The target is large ribosomal subunit protein eL33 from Ignisphaera.

Target sequence: MIMQSKSNIVIGRILGYKRGGGRQYNNKVLIKVFIDSKNIHKLIGSKVIAKDSKDNTYNGKIVKIHSTKNTVAIAHFKPNIPGQLIGSTVSIFLLK

Starting nanobody (VHH), numbered sequentially along the chain: EVQLVESGGGLVQAGGSLRLSCVASGITVEDYILAWYRQPPGNERDWVATIVDDDEMYADSVKGRFTVSRDNAKNTLYLQMNSLEPEDTATYYCWDFNNDIWGQGTLVTVSS

Backbone model:
């Protein structure tokens, strides 16, 4: 993990998602974020980038902190994260 | 040292049930993020289920048939698999997202 060359960028891993009834609106995507727990609140509003093996880009935004203890955040993505990306790393661009 | 040991795999007929266990050491299942993955023969590992606190998440292919749970006193993660189908045949792995540690896996074979 190369954190020093990209200040304000942290790494996360996609843990899973929950879909809304019948449609994918307001899907919760849970992300484990590799950040010091004292800084977890800096994540709200941060941009998240995921890429698949076909070089498709999935743009997300952190909307809520799920667990400060486990450093888990909730993001909304467009387009929605496919199941093949669960467990993949993501880049999180901190606002502060 | 973190270790995850899966067990409970075996041969079962379609429509049957199995319960997998993942016993953890070096971490607590209560405080860590754990997941189940599976690797069908000749294929990549696929996500199955994740538990974070009491929030359970499932792949679409297993939702309604599989249940992830944990027993904090036994430091064990479980996967209850019901209504098994031949497509569920795979080696099942427990994964610790926090430490990026995998177990050695337990083989589940579902025959028709």

Every structure, gain, loss and neutral result described here is computed rather than measured.

## Round 1: Met57Phe

Swapping Met57 in the nanobody's CDR2 for phenylalanine is expected to reduce affinity. Methionine lies across the target's Gly16, Tyr17, Lys18 and Leu30, while the variant has no reliable modelled pose. A flexible chain may follow this surface better than a rigid ring.

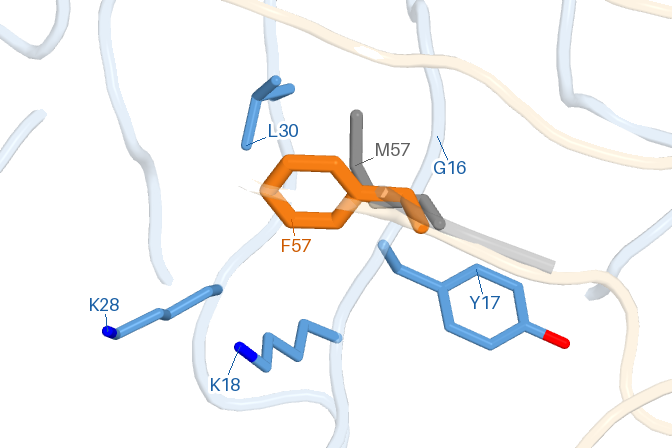
Met57Phe beside target Gly16, Tyr17, Lys18 and Leu30, with the old side chain gray, the new one orange and target residues blue. These views use one predicted model apiece and draw its polar contacts as dashes; the text goes by what most predictions agree on, which may be fewer bonds.

## Round 2: Ile33Thr

With Ile33Thr in CDR1, predicted affinity decreases sharply. Isoleucine rests against the target's Leu15 and Lys32. The variant cannot be placed with confidence, but the smaller, more polar threonine probably covers this patch poorly.

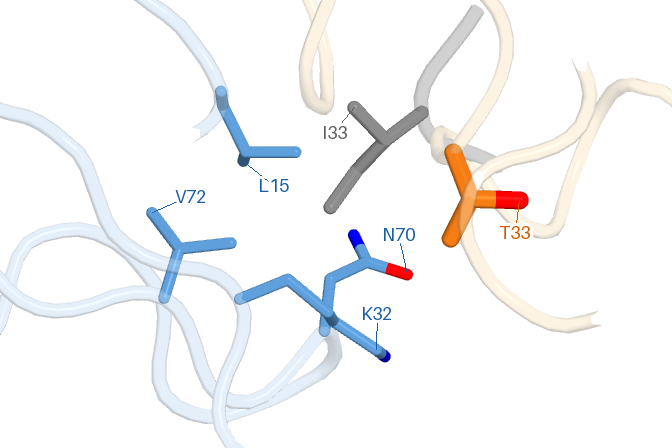
Ile33Thr with target Leu15, Lys32, Asn70 and Val72.

## Round 3: Thr50Trp

The CDR2 variant Thr50Trp is expected to be a much weaker binder. Threonine both touches target Leu15 and hydrogen-bonds to its backbone. Tryptophan yields no dependable pose, plausibly because it lacks the hydroxyl and is too bulky for the space.

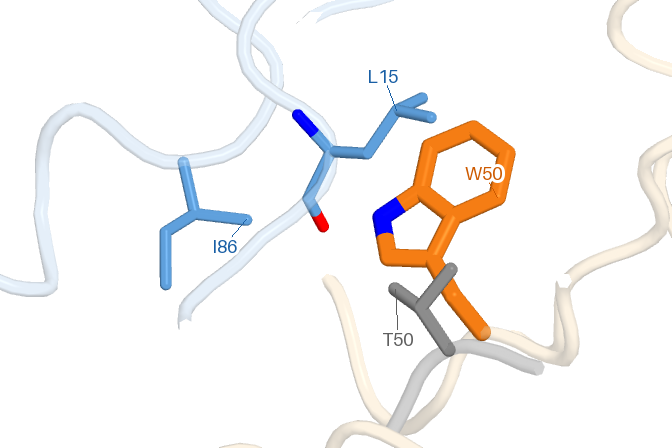
Thr50Trp near target Leu15 and Ile86.

## Round 4: Asn98Tyr

Asn98Tyr, in CDR3, has a strongly negative predicted effect. Asparagine only grazes target Lys32, and the variant's placement is uncertain, so the contacts do not explain a loss this large.

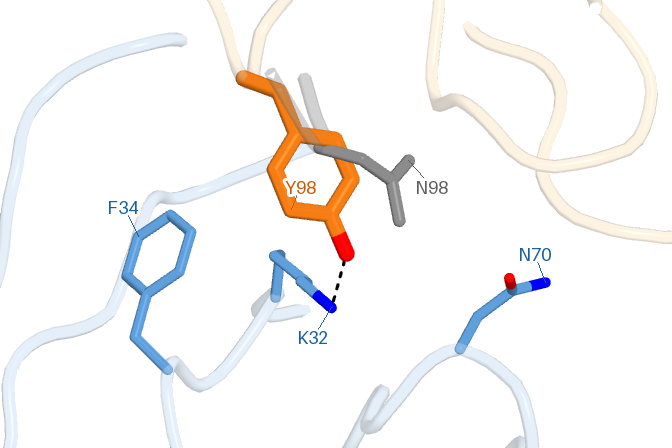
Asn98Tyr with target Lys32, Phe34 and Asn70.

## Round 5: Ile33Asp

Back in CDR1, Ile33Asp is expected to reduce affinity greatly. Aspartate could in principle pair with target Lys32, but no convincing complex emerges. As with threonine, the likely cost is losing isoleucine's nonpolar contact with target Leu15 and Lys32.

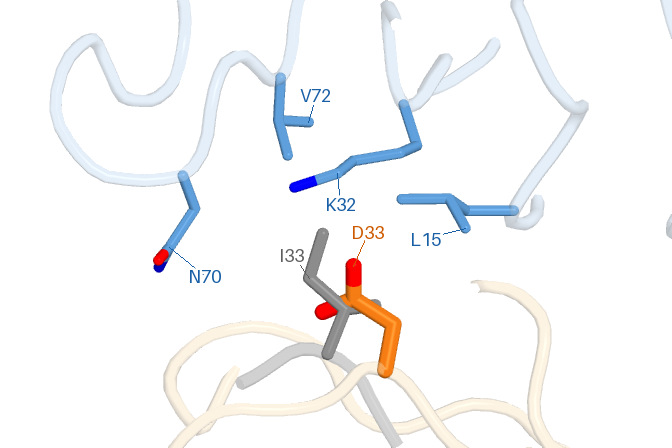
Ile33Asp among target Leu15, Lys32, Asn70 and Val72.

## Round 6: Asp55Asn

The nanobody with Asp55Asn in CDR2 is predicted to bind far more weakly. Aspartate forms a salt bridge with target Lys18 and leans on target His66, whereas the variant has no trustworthy pose. Asparagine removes the charge, perhaps without offering a useful contact in return.

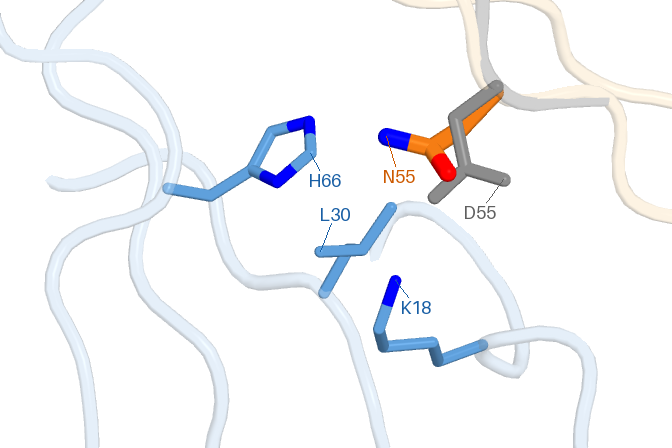
Asp55Asn near target Lys18, Leu30 and His66.

## Round 7: Val52Glu

Predicted affinity decreases with Val52Glu in CDR2. Valine lightly brushes the target's Leu15, Leu30, His66 and Val72. The variant's pose is unresolved, but these largely nonpolar surroundings may not suit a longer, polar side chain.

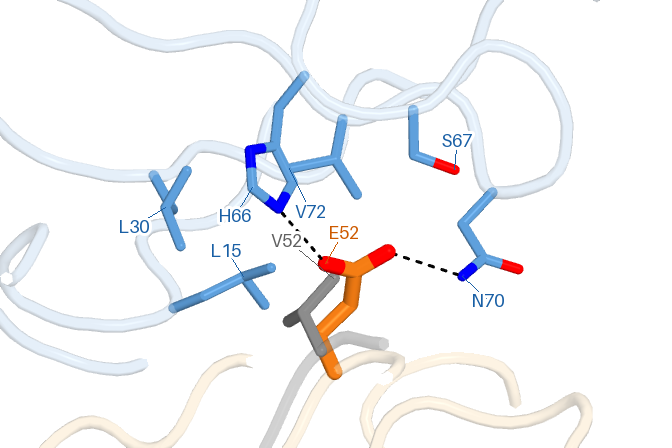
Val52Glu with nearby target residues, including Leu15, Leu30, His66 and Val72.

## Round 8: Asp100Asn

Asp100Asn, in CDR3, is expected to enhance affinity, and this variant replaces the starting design as the parent sequence. Aspartate makes a salt bridge with target Arg13, which the neutral asparagine hardly reaches. The contacts do not account for the gain, though an exposed salt bridge can be worth little when water already stabilizes both charges.

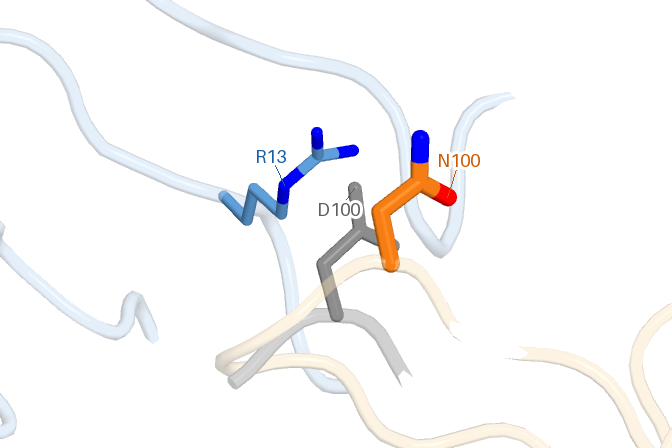
Asp100Asn next to target Arg13.

## Round 9: Asp55Thr

With Asp55Thr in CDR2, predicted affinity increases substantially, and the swap joins the parent sequence. The salt bridge to target Lys18 gives way to a hydrogen bond and close packing with target His66.

Asparagine and threonine both remove the charge, yet their outcomes are opposite. The difference may be that threonine's short, branched side chain holds a hydroxyl and a methyl group where the histidine can use them.

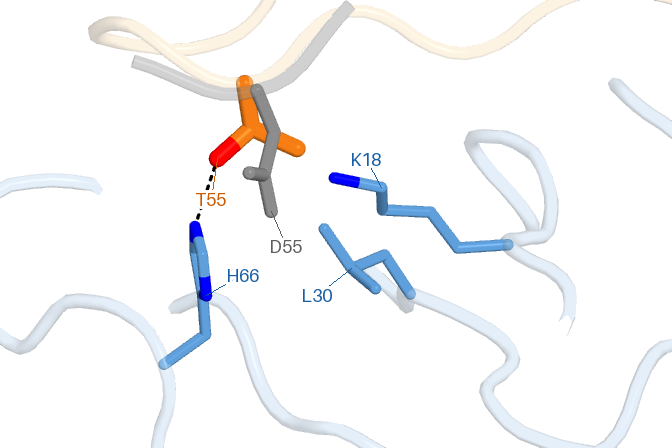
Asp55Thr with target Lys18, Leu30 and His66.

## Round 10: Ile33Val

The predicted effect of Ile33Val in CDR1 is negative. Valine, one carbon smaller, keeps the contact with target Leu15 but loses the one with target Lys32. The penalty is milder than for threonine or aspartate in the earlier parent sequence, suggesting that both nonpolar character and reach matter.

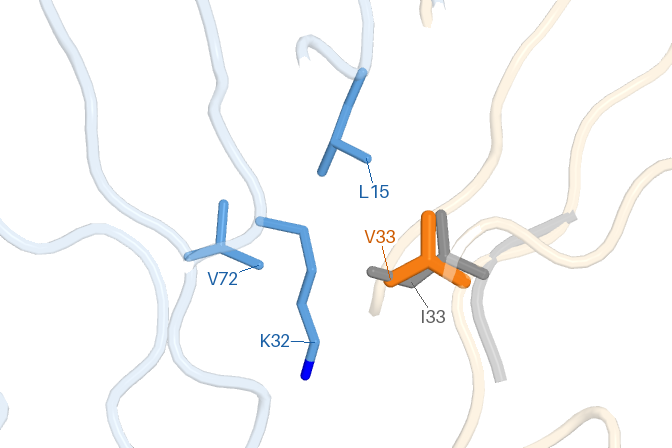
Ile33Val beside target Leu15, Lys32 and Val72.

## Round 11: Asp53Ser and Trp95Arg

A variant combining Asp53Ser in CDR2 with Trp95Arg in CDR3 is predicted to bind more tightly, and both swaps enter the parent sequence. Asp53 hydrogen-bonds to target Ser67 and Asn70, which serine only skims. Trp95 lies against target Arg13 and Gly87; arginine keeps the Gly87 contact and adds a hydrogen bond to its backbone. The binder's Asn100 also settles against Arg13.

The new hydrogen bond may help offset placing a positive charge near target Arg13, but neither swap can be credited alone.

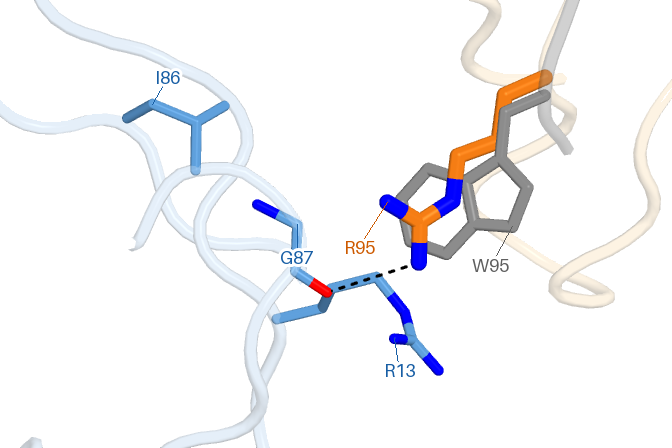
Trp95Arg with target Arg13, Ile86 and Gly87.

## Round 12: Ile33Glu and Ser53Tyr

Together, Ile33Glu in CDR1 and Ser53Tyr in CDR2 are expected to give a much weaker binder. Glutamate still touches target Leu15 and forms a salt bridge with target Lys32. Tyrosine packs against and hydrogen-bonds to target Asn70, which serine scarcely meets, and the binder's Val52 gains contact with Leu15.

Elsewhere, binder Asp31 loses its salt bridge to target Lys69, and binder Asn100 its packing against target Arg13. Another polar replacement for Ile33 fits the earlier losses, although the two swaps cannot be separated.

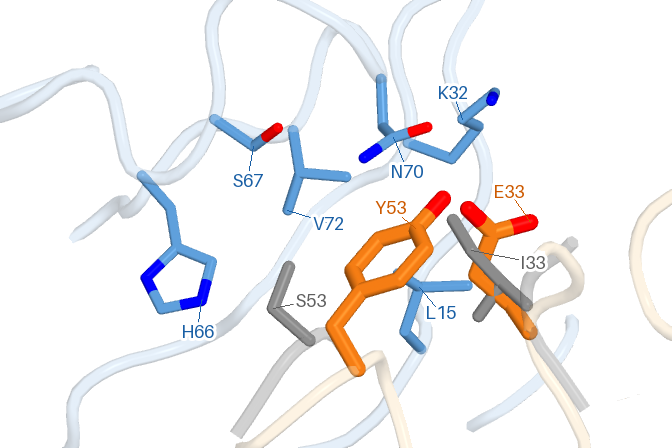
Ile33Glu and Ser53Tyr with target residues including Leu15, Lys32, Ser67 and Asn70.

## Round 13: Arg95Gln

Arg95Gln in CDR3 is expected to reduce affinity. Glutamine removes the like-charge pairing with target Arg13, but gives up the hydrogen bond and packing at target Gly87. Binder Asn100 also loosens from Arg13, while binder Asp60 gains packing and a backbone hydrogen bond with target Tyr17. Reaching Gly87 seems to be worth the nearby repulsion.

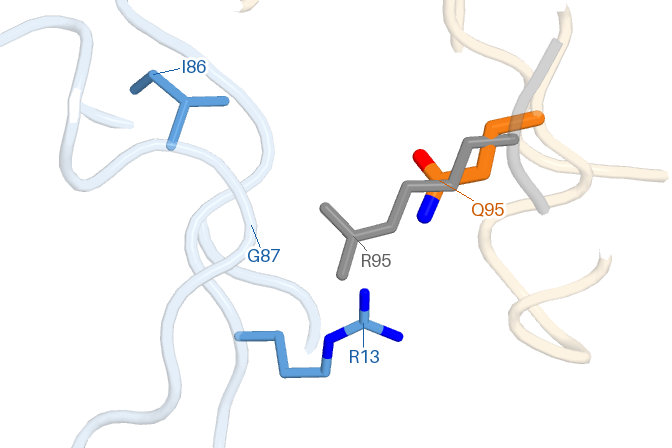
Arg95Gln near target Arg13, Ile86 and Gly87.

## Round 14: Thr55Gln and Met57Trp

Predicted affinity decreases steeply when CDR2 takes both Thr55Gln and Met57Trp. Glutamine stays against target His66 but lacks threonine's hydrogen bond. Tryptophan keeps methionine's contacts with target Tyr17, Lys18 and Leu30 while losing Leu15 and Gly16, and binder Arg95 no longer packs against target Gly87. Either swap could be responsible, since an amide at 55 and a ring at 57 each fare poorly in earlier rounds.

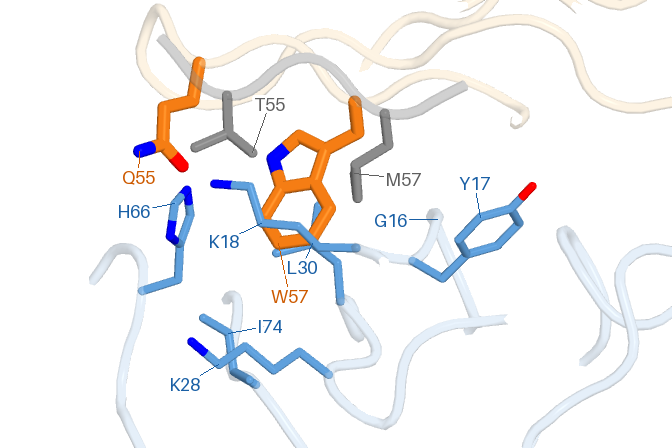
Thr55Gln and Met57Trp with target residues including Gly16, Tyr17, Lys18, Leu30 and His66.

## Round 15: Glu56Gln

Glu56Gln in CDR2 leaves predicted affinity essentially unchanged. Glutamate makes only glancing contact with target Lys18, while glutamine gains a backbone hydrogen bond to it. That bond brings no evident benefit, and the parent sequence keeps Glu56.

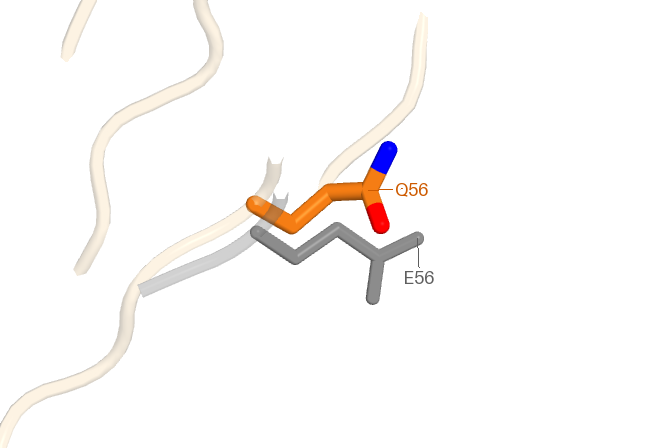
Glu56Gln, with no target residue close enough to be drawn.

## Round 16: Val52Gln

The CDR2 variant Val52Gln is predicted to bind much more weakly. Valine sits just within reach of target Leu30, His66 and Val72, and the variant has no reliable pose. Since glutamate also loses here, length or polarity is a likelier problem than charge alone.

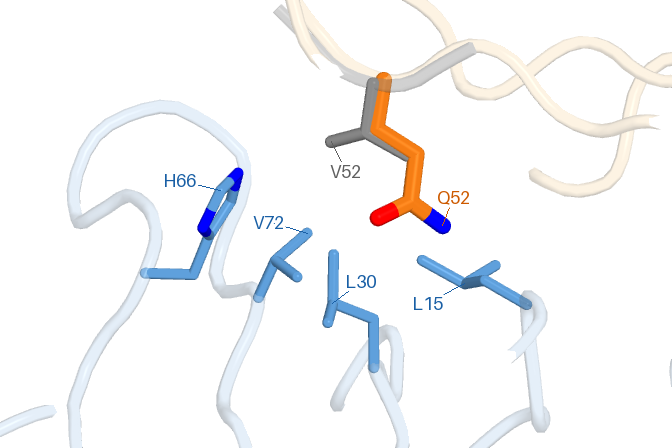
Val52Gln laid onto the parent sequence's pose, with target Leu15, Leu30, His66 and Val72.

## Round 17: Tyr58Leu

The predicted effect of Tyr58Leu in CDR2 is neutral, and the swap is not kept. Tyrosine only brushes target Tyr17 and leucine makes no lasting target contact, so this side chain probably contributes little.

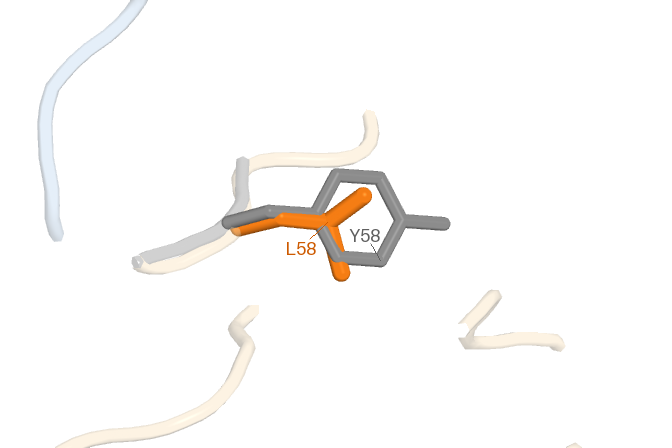
Tyr58Leu, with no target residue near enough to show.

## Round 18: Asn100Asp

Asn100Asp restores the original CDR3 residue and is expected to leave affinity about the same. Aspartate keeps asparagine's packing against target Arg13 and regains the salt bridge, but the parent sequence retains Asn100. Asparagine's advantage in round 8 may depend on context, as positions 53, 55 and 95 have since changed.

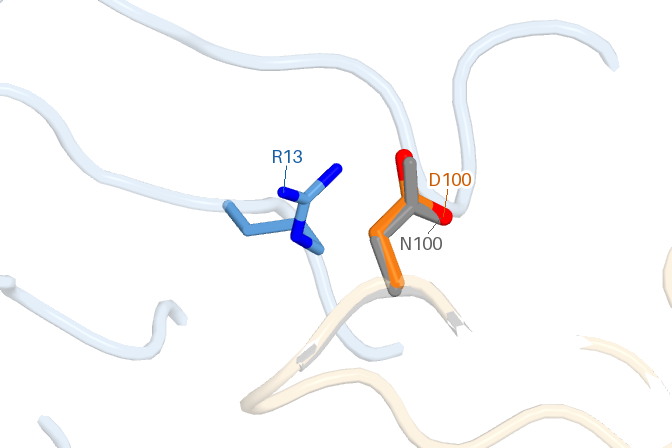
Asn100Asp beside target Arg13.

## The final design

The best design carries Asp53Ser, Asp55Thr, Trp95Arg and Asp100Asn. It is predicted to bind far more tightly than the starting nanobody, and its interface is modelled with confidence.

Final sequence: EVQLVESGGGLVQAGGSLRLSCVASGITVEDYILAWYRQPPGNERDWVATIVSDTEMYADSVKGRFTVSRDNAKNTLYLQMNSLEPEDTATYYCRDFNNNIWGQGTLVTVSS

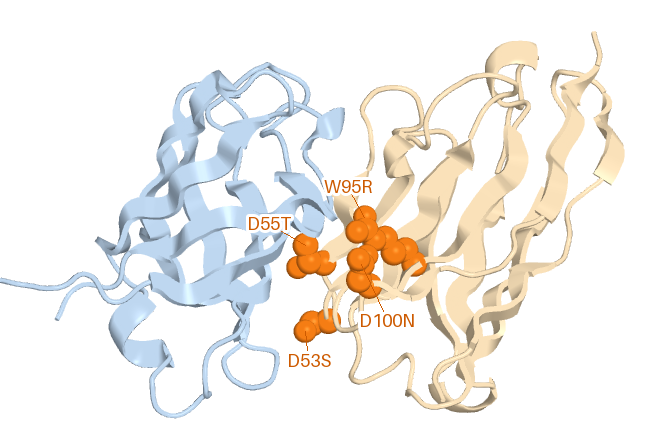
The final complex, with the target pale blue, the binder pale orange and the side chains that differ from the start as orange spheres.

## What this target wants from a binder

The predictions favor a close fit around the target strand from Arg13 to Lys18. On the binder, that means nonpolar Ile33 against target Leu15 and Lys32, small Thr50 bonded to the Leu15 backbone, and flexible Met57 along the strand. They also favor compact Val52, a threonine at 55 that hydrogen-bonds to target His66, and arginine over glutamine at 95 to reach target Gly87.

Several untested binder residues complete the modelled interface. Asp31 and Asp60 pair with target Lys69 and Arg19, respectively. Among the aromatics, Tyr37 bonds to the backbone of target Ile86, Trp47 covers target Gly16, Tyr17 and Ile86, and Phe97 covers target Arg13, Leu15 and Gly87. Binder positions 56 and 58 tolerate the swaps tried.

The predictions argue against smaller or polar residues at binder position 33, aromatic rings at 50, 57 and 98, long polar chains at 52, and amides at 55. Although this face of the target is rich in positive charge, salt bridges from positions 55 and 100 show no predicted advantage over the neutral residues finally kept, so local fit appears to be a better guide than charge matching alone.